How does a binder grip a surface that is both strongly charged and partly greasy? The site on the ribonuclease P protein component from Micrococcales poses this problem, with an arginine-rich helix running beside nonpolar side chains and a few acids. The candidate is a 66-residue minibinder that presents two helices to it. All structures and outcomes here are computed rather than measured, with each design judged at its predicted interface.

Target sequence: MLGRAHRVTHPDDFRAAVRKGRRATAEHAVIHRLRSPSADGPRFGVIVSKQVGSAVVRNRVRRRIQAVCAMAIADIPVPPTDLIVIRALPGAGEIDWDTLRAEIDGGVRRVVTA

Starting binder sequence: DDEDFEEELKSYIEDIKIIMREYMQARRNGDDEAARILFNYLIELIDEFIEFLRRHRRRRAREERN

Computed backbone of the complex, before any changes:
Amino acid sequence: MLGRAHRVTHPDDFRAAVRKGRRATAEHAVIHRLRSPSADGPRFGVIVSKQVGSAVVRNRVRRRIQAVCAMAIADIPVPPTDLIVIRALPGAGEIDWDTLRAEIDGGVRRVVTA
Amino acid sequence: DDEDFEEELKSYIEDIKIIMREYMQARRNGDDEAARILFNYLIELIDEFIEFLRRHRRRRAREERN
Repeated sequence: MLGRAHRVTHPDDFRAAVRKGRRATAEHAVIHRLRSPSADGPRFGVIVSKQVGSAVVRNRVRRRIQAVCAMAIADIPVPPTDLIVIRALPGAGEIDWDTLRAEIDGGVRRVVTA
Repeated sequence: DDEDFEEELKSYIEDIKIIMREYMQARRNGDDEAARILFNYLIELIDEFIEFLRRHRRRRAREERN
């Protein structure tokens, strides 16, 4: 998946991004942005709750969101101080790749430019 | 179980195909940066798939002993 340099790993960072971060809401995901001045590269985290579906469905949603995050490193100028946490909503397992990609990409762009 | 395994197997294969198509599109567009990132991600995804297969093989070996 994403290399360690671009991955949110600490539970506290996930919670802080969700609670305190700026947010953008798409139909099937919420994108949270928190600035962390000590970071030296953008970091992405993915939350997929059990309400999204079975373990297989959740793993697929996780992998797909991670793929969008990998592409975002090249395509979106996410500041190196940013932690981006993406929380999948119910229904994320039911939409196709192109729709999910567009929602996540758009959400990331919105939180980093606003 | 075997049903979950087959479902996840198909899911991995579909995702590998999606990323491969994205990679080929980036190549056709001459977008070398996107192609490089997608190729590296494709390799990581294939490694994850291989580990998924290895975990299943280990599970079956344990079940056969019991």

At the start, the binder's first helix runs from the target's Val56 past Arg63 and Arg64 to Trp97. Its second helix covers the target's Met1 and the stretch from Gln66 to Ala74. Each round makes one binder substitution in the best design so far and is compared with that design.

Is the interaction with the target likely to be reinforced by Ile19Phe?

Prediction: No, it is likely left as is. In the first helix, Ile19 only grazes the target's Ala67, whereas phenylalanine rests against Arg64, Ala67 and Trp97. Meanwhile, binder Tyr41 loses contact with Ala70, and binder Glu48 loses its salt bridge to Arg62. These losses may offset the gain, and isoleucine stays.

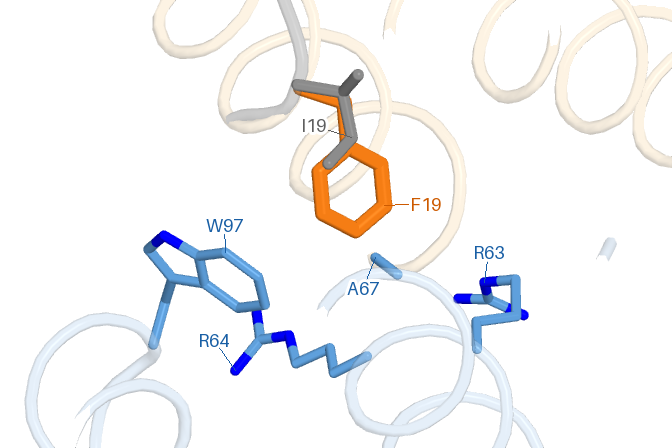
Ile19Phe beside target Arg63, Arg64, Ala67 and Trp97, with the old side chain gray, the new one orange and target residues blue. Each close-up shows one of several predicted models, with close polar atoms joined by dashes; the text counts only contacts that most of the models share.

Is Ile19Tyr harmful or helpful?

Prediction: Very harmful, apparently. The light touch on the target's Ala67 gives way to a complex that cannot be modelled reliably, so there are no new contacts to interpret. Since phenylalanine fits, the added hydroxyl is the suspect, perhaps lacking room or a hydrogen-bond partner. The substitution is dropped.

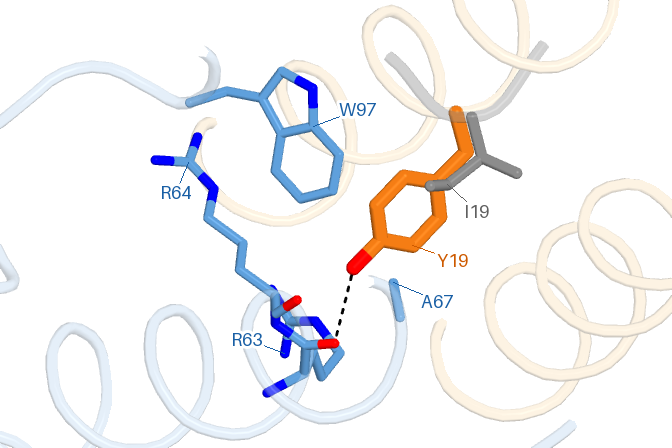
Ile19Tyr with target Arg63, Arg64, Ala67 and Trp97.

Determine whether binding rises after Glu7Asp.

Prediction: No, it stays flat. Early in the first helix, Glu7 leans on the target's Val56, which the shorter aspartate scarcely reaches. That contact seems to contribute little, and glutamate remains.

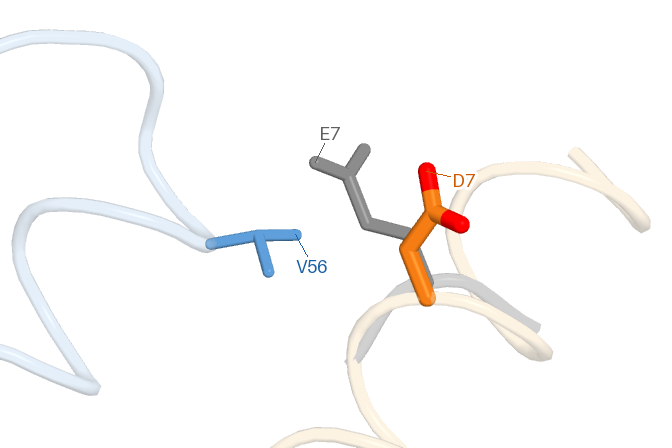
Glu7Asp beside target Val56.

A colleague thinks the Ala34Lys variant binds more poorly than the best design so far. Is that true?

Prediction: No, it binds far more strongly. Ala34, in the second helix, has no lasting contact with the target. Lysine lies along the target's Met71, Ala74 and Asp75 and forms a salt bridge with Asp75. It probably suits this spot because its hydrocarbon stem covers nonpolar surface while its charged tip meets an acid, outweighing the nearness of the target's positive Arg101. An unfavorable approach of binder Glu22 to target Asp98 also disappears in this model. Lys34 is carried forward.

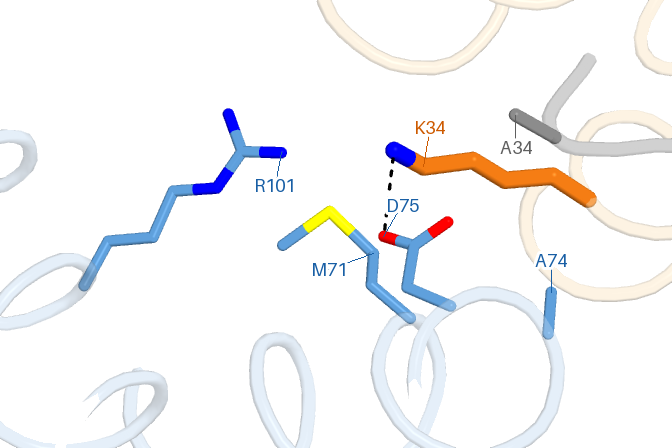
Ala34Lys with target Met71, Ala74, Asp75 and Arg101.

Is Ser11Asn likely to reinforce the interaction?

Prediction: No, it likely changes little. This first-helix position trades a hydrogen bond to the target's Arg63 for packing against Arg60. Elsewhere, binder Asp4 reaches Val56, Glu8 pairs with Arg63, and Tyr41 hydrogen-bonds to the backbone of Ala67. The rearrangement brings no net benefit, so serine is retained.

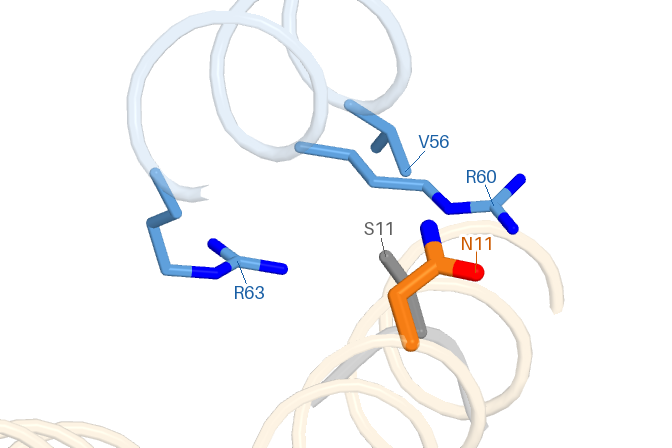
Ser11Asn near target Val56, Arg60 and Arg63.

Does Tyr41Phe harm or help?

Prediction: It appears to help. In the second helix, Tyr41 sits against the target's Met1, Gln66, Ala67 and Ala70 and hydrogen-bonds to the backbone of Arg63. Phenylalanine gives up that bond but keeps the packing. Plausibly, the bond does not repay the cost of stripping water from a hydroxyl in this largely nonpolar patch. Phe41 joins Lys34 in the best design so far.

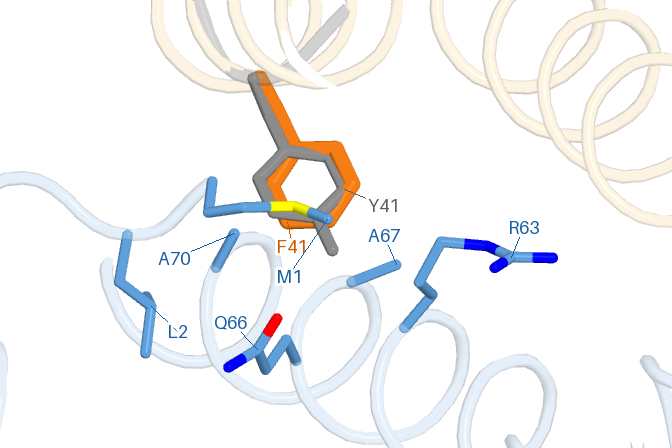
Tyr41Phe among target Met1, Leu2, Arg63, Gln66, Ala67 and Ala70.

Determine whether Asp15Pro raises binding.

Prediction: No, binding falls steeply. From the middle of the first helix, Asp15 forms salt bridges with the target's Arg63 and Arg64. Proline only brushes Arg63 and Ala67. Binder Glu22 also loses its hold on Trp97 and Glu8 leaves Val56, although Ser11, Tyr12 and Ile19 pick up contacts. Proline both removes the charge and tends to distort a helix, and this round cannot separate those effects. Aspartate stays.

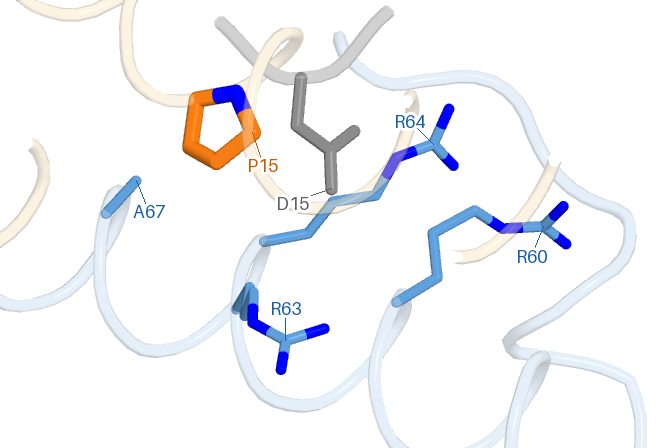
Asp15Pro opposite target Arg60, Arg63, Arg64 and Ala67.

With Lys34 and Phe41 now in place, is my colleague right that Ile19Phe weakens binding?

Prediction: No, binding is comparable. The ring replaces a glancing contact with the target's Ala67 by packing against Arg63, Arg64, Ala67 and Trp97, and binder Phe41 and Leu45 also settle against Arg63. The contacts do not explain why this extra packing earns nothing. Ile19 is kept.

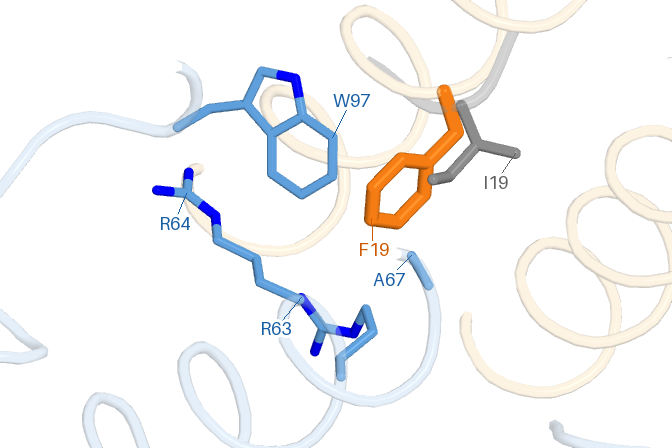
Ile19Phe next to target Arg63, Arg64, Ala67 and Trp97.

Is the interaction likely to be strengthened by Asp47Arg?

Prediction: No, it is likely unaffected. Neither side chain at this second-helix position keeps any contact with the target, which probably explains why even a charge reversal passes unnoticed. It is not adopted.

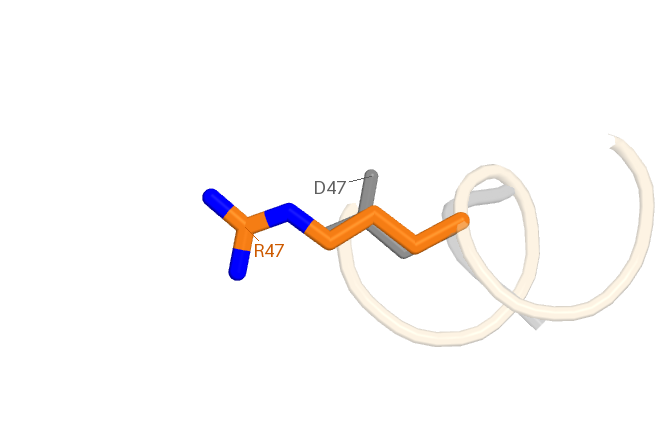
Asp47Arg, with no target residue close enough to be drawn.

Is Ile37Leu helpful or harmful?

Prediction: Neither, apparently. In the second helix, Ile37 lies against the target's Ala70 and Ile73, while leucine shifts to Ile73 and Ala74. Either isomer seems to cover this nonpolar stretch adequately, and isoleucine remains.

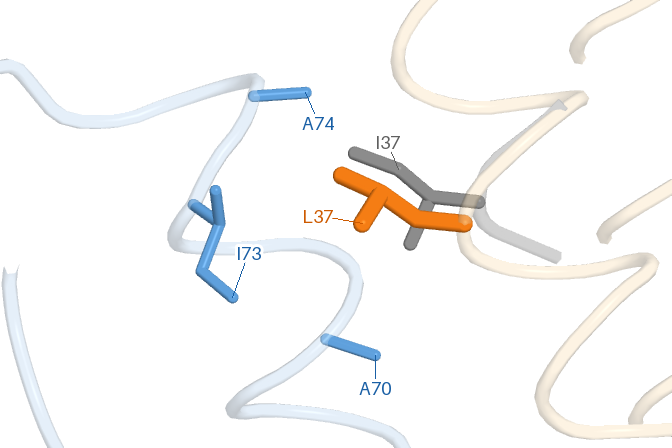
Ile37Leu with target Ala70, Ile73 and Ala74.

Does binding rise after Glu44Ala?

Prediction: No, it holds level. Glu44, in the second helix, rests on the target's Met1 and hydrogen-bonds to its backbone, whereas alanine hardly reaches it. A bond to a potentially mobile chain end may be worth little. Glutamate is retained.

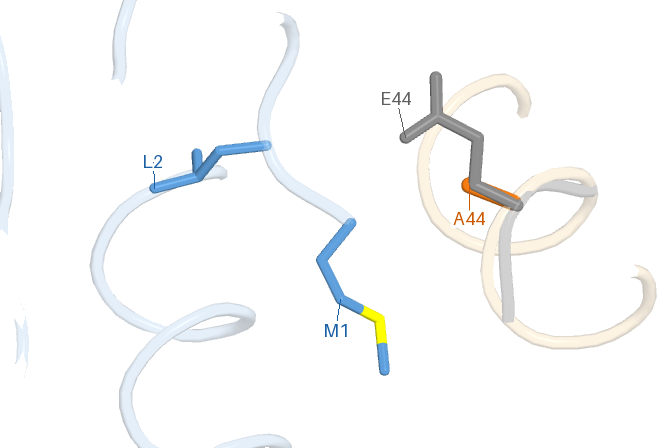
Glu44Ala beside target Met1 and Leu2.

My colleague expects the Glu48Asp variant to bind less well than the best design so far. What is your opinion?

Prediction: Binding is about the same. By now Glu48, farther along the second helix, only skims the target's Met1, Arg62 and Arg63, and aspartate skims Met1 alone. There seems to be little to lose, and the design is unchanged.

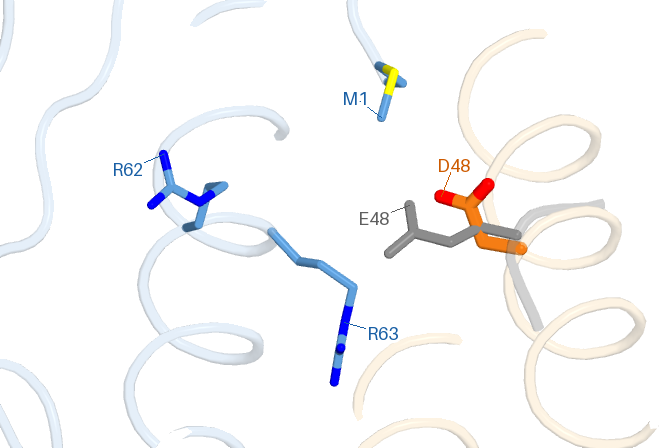
Glu48Asp near target Met1, Arg62 and Arg63.

Is Tyr12Arg likely to reinforce the interaction?

Prediction: No, it likely leaves matters as they are. In the first helix, Tyr12 lies against the target's Arg63, and arginine instead puts a like charge nearby. Binder Glu8 leaves Val56 and forms a salt bridge with Arg63, which may compensate. Tyrosine stays.

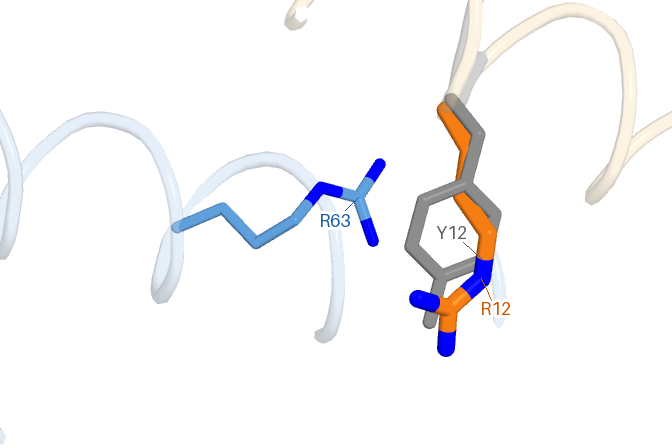
Tyr12Arg beside target Arg63.

Is Glu8Asn harmful or helpful?

Prediction: Apparently neither. Glutamate and asparagine both rest on the target's Val56 from the first helix, suggesting that the charge is dispensable here. The substitution is set aside.

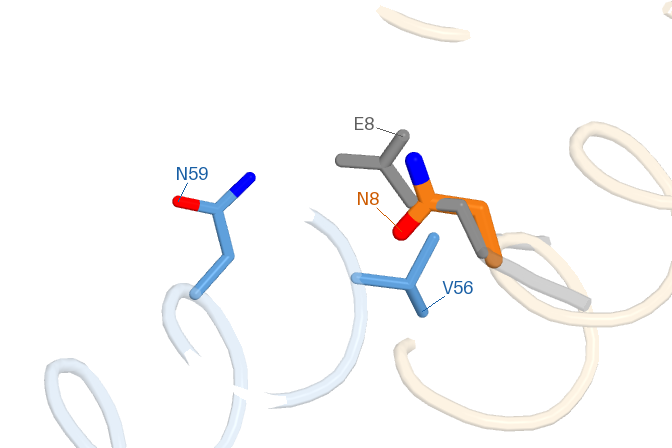
Glu8Asn with target Val56 and Asn59.

Determine whether binding rises after Glu8Met.

Prediction: No, it stays flat. Methionine keeps glutamate's contact with the target's Val56 and adds Asn59. Acidic, neutral polar and nonpolar side chains all fare alike, as might be expected at the rim of an interface. Glu8 remains.

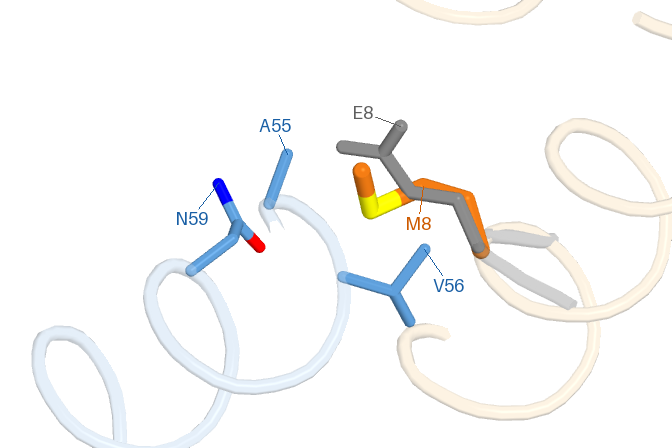
Glu8Met with target Ala55, Val56 and Asn59.

Is it true, as my colleague thinks, that Glu14Lys makes the best design so far a poorer binder?

Prediction: Yes, your colleague is right. Glu14, in the first helix, forms a salt bridge with the target's Arg64, while lysine makes only faint contact with it. Binder Glu22 also loses its packing on Trp97. The likely cause is that a positive charge replaces the arginine's acidic partner, and the substitution is discarded.

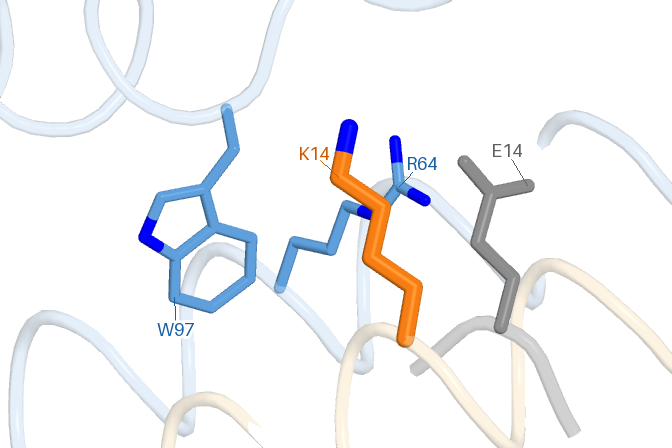
Glu14Lys near target Arg64 and Trp97.

Is the interaction likely to be reinforced by Leu45Val?

Prediction: No, it is likely left as is. Both leucine and the smaller valine just graze the target's Arg63 from the second helix, so side-chain size seems to matter little. Leucine is kept.

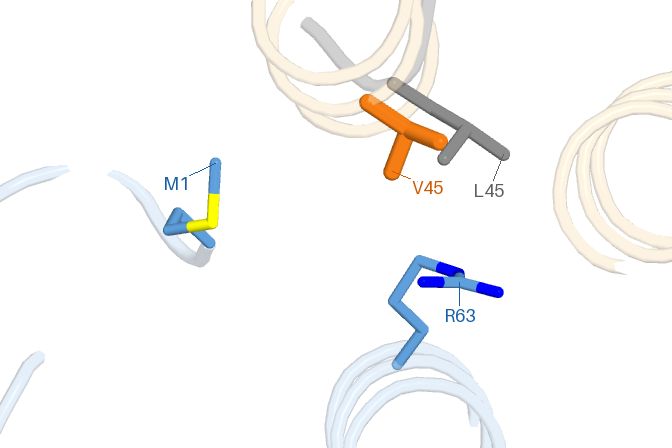
Leu45Val with target Met1 and Arg63.

The best design overall carries Ala34Lys and Tyr41Phe. Its interface is modelled with confidence, and it is predicted to bind far better than the starting design.

Final binder sequence: DDEDFEEELKSYIEDIKIIMREYMQARRNGDDEKARILFNFLIELIDEFIEFLRRHRRRRAREERN

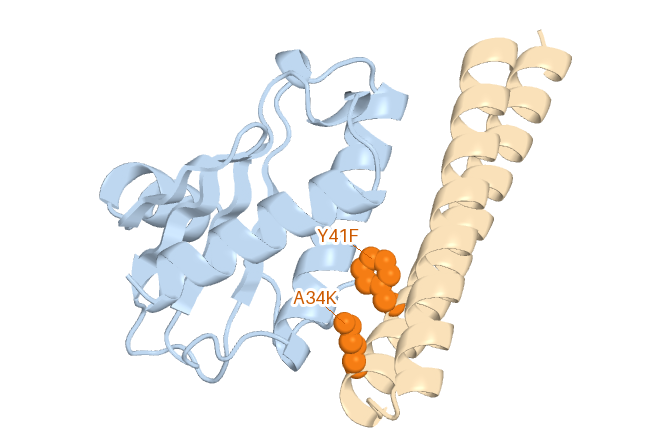
The whole final complex, with the target pale blue, the binder pale orange and the side chains that differ from the start as orange spheres.

For this target, the predictions favor matching charge patch by patch. On the binder's first helix, they favor acids at positions 14 and 15, facing the target's Arg63 and Arg64. On the second, they favor lysine at 34, reaching over Met71 and Ala74 to Asp75, and phenylalanine at 41, against Met1, Gln66, Ala67 and Ala70. Either isoleucine or leucine serves at 37.

Binder Ile18 and Glu22 meet the target's Trp97, Glu22 also pairs with Arg101, and Leu38 covers Met71, although no round varies these positions. Binder positions 7, 8, 11, 12, 44, 45, 47 and 48 tolerate the substitutions tried without gaining from them, as does position 19 with phenylalanine.

The predictions argue against lysine at 14, proline at 15 and tyrosine at 19, and against keeping the hydroxyl at 41. They also caution that extra packing or an extra hydrogen bond need not make a better design.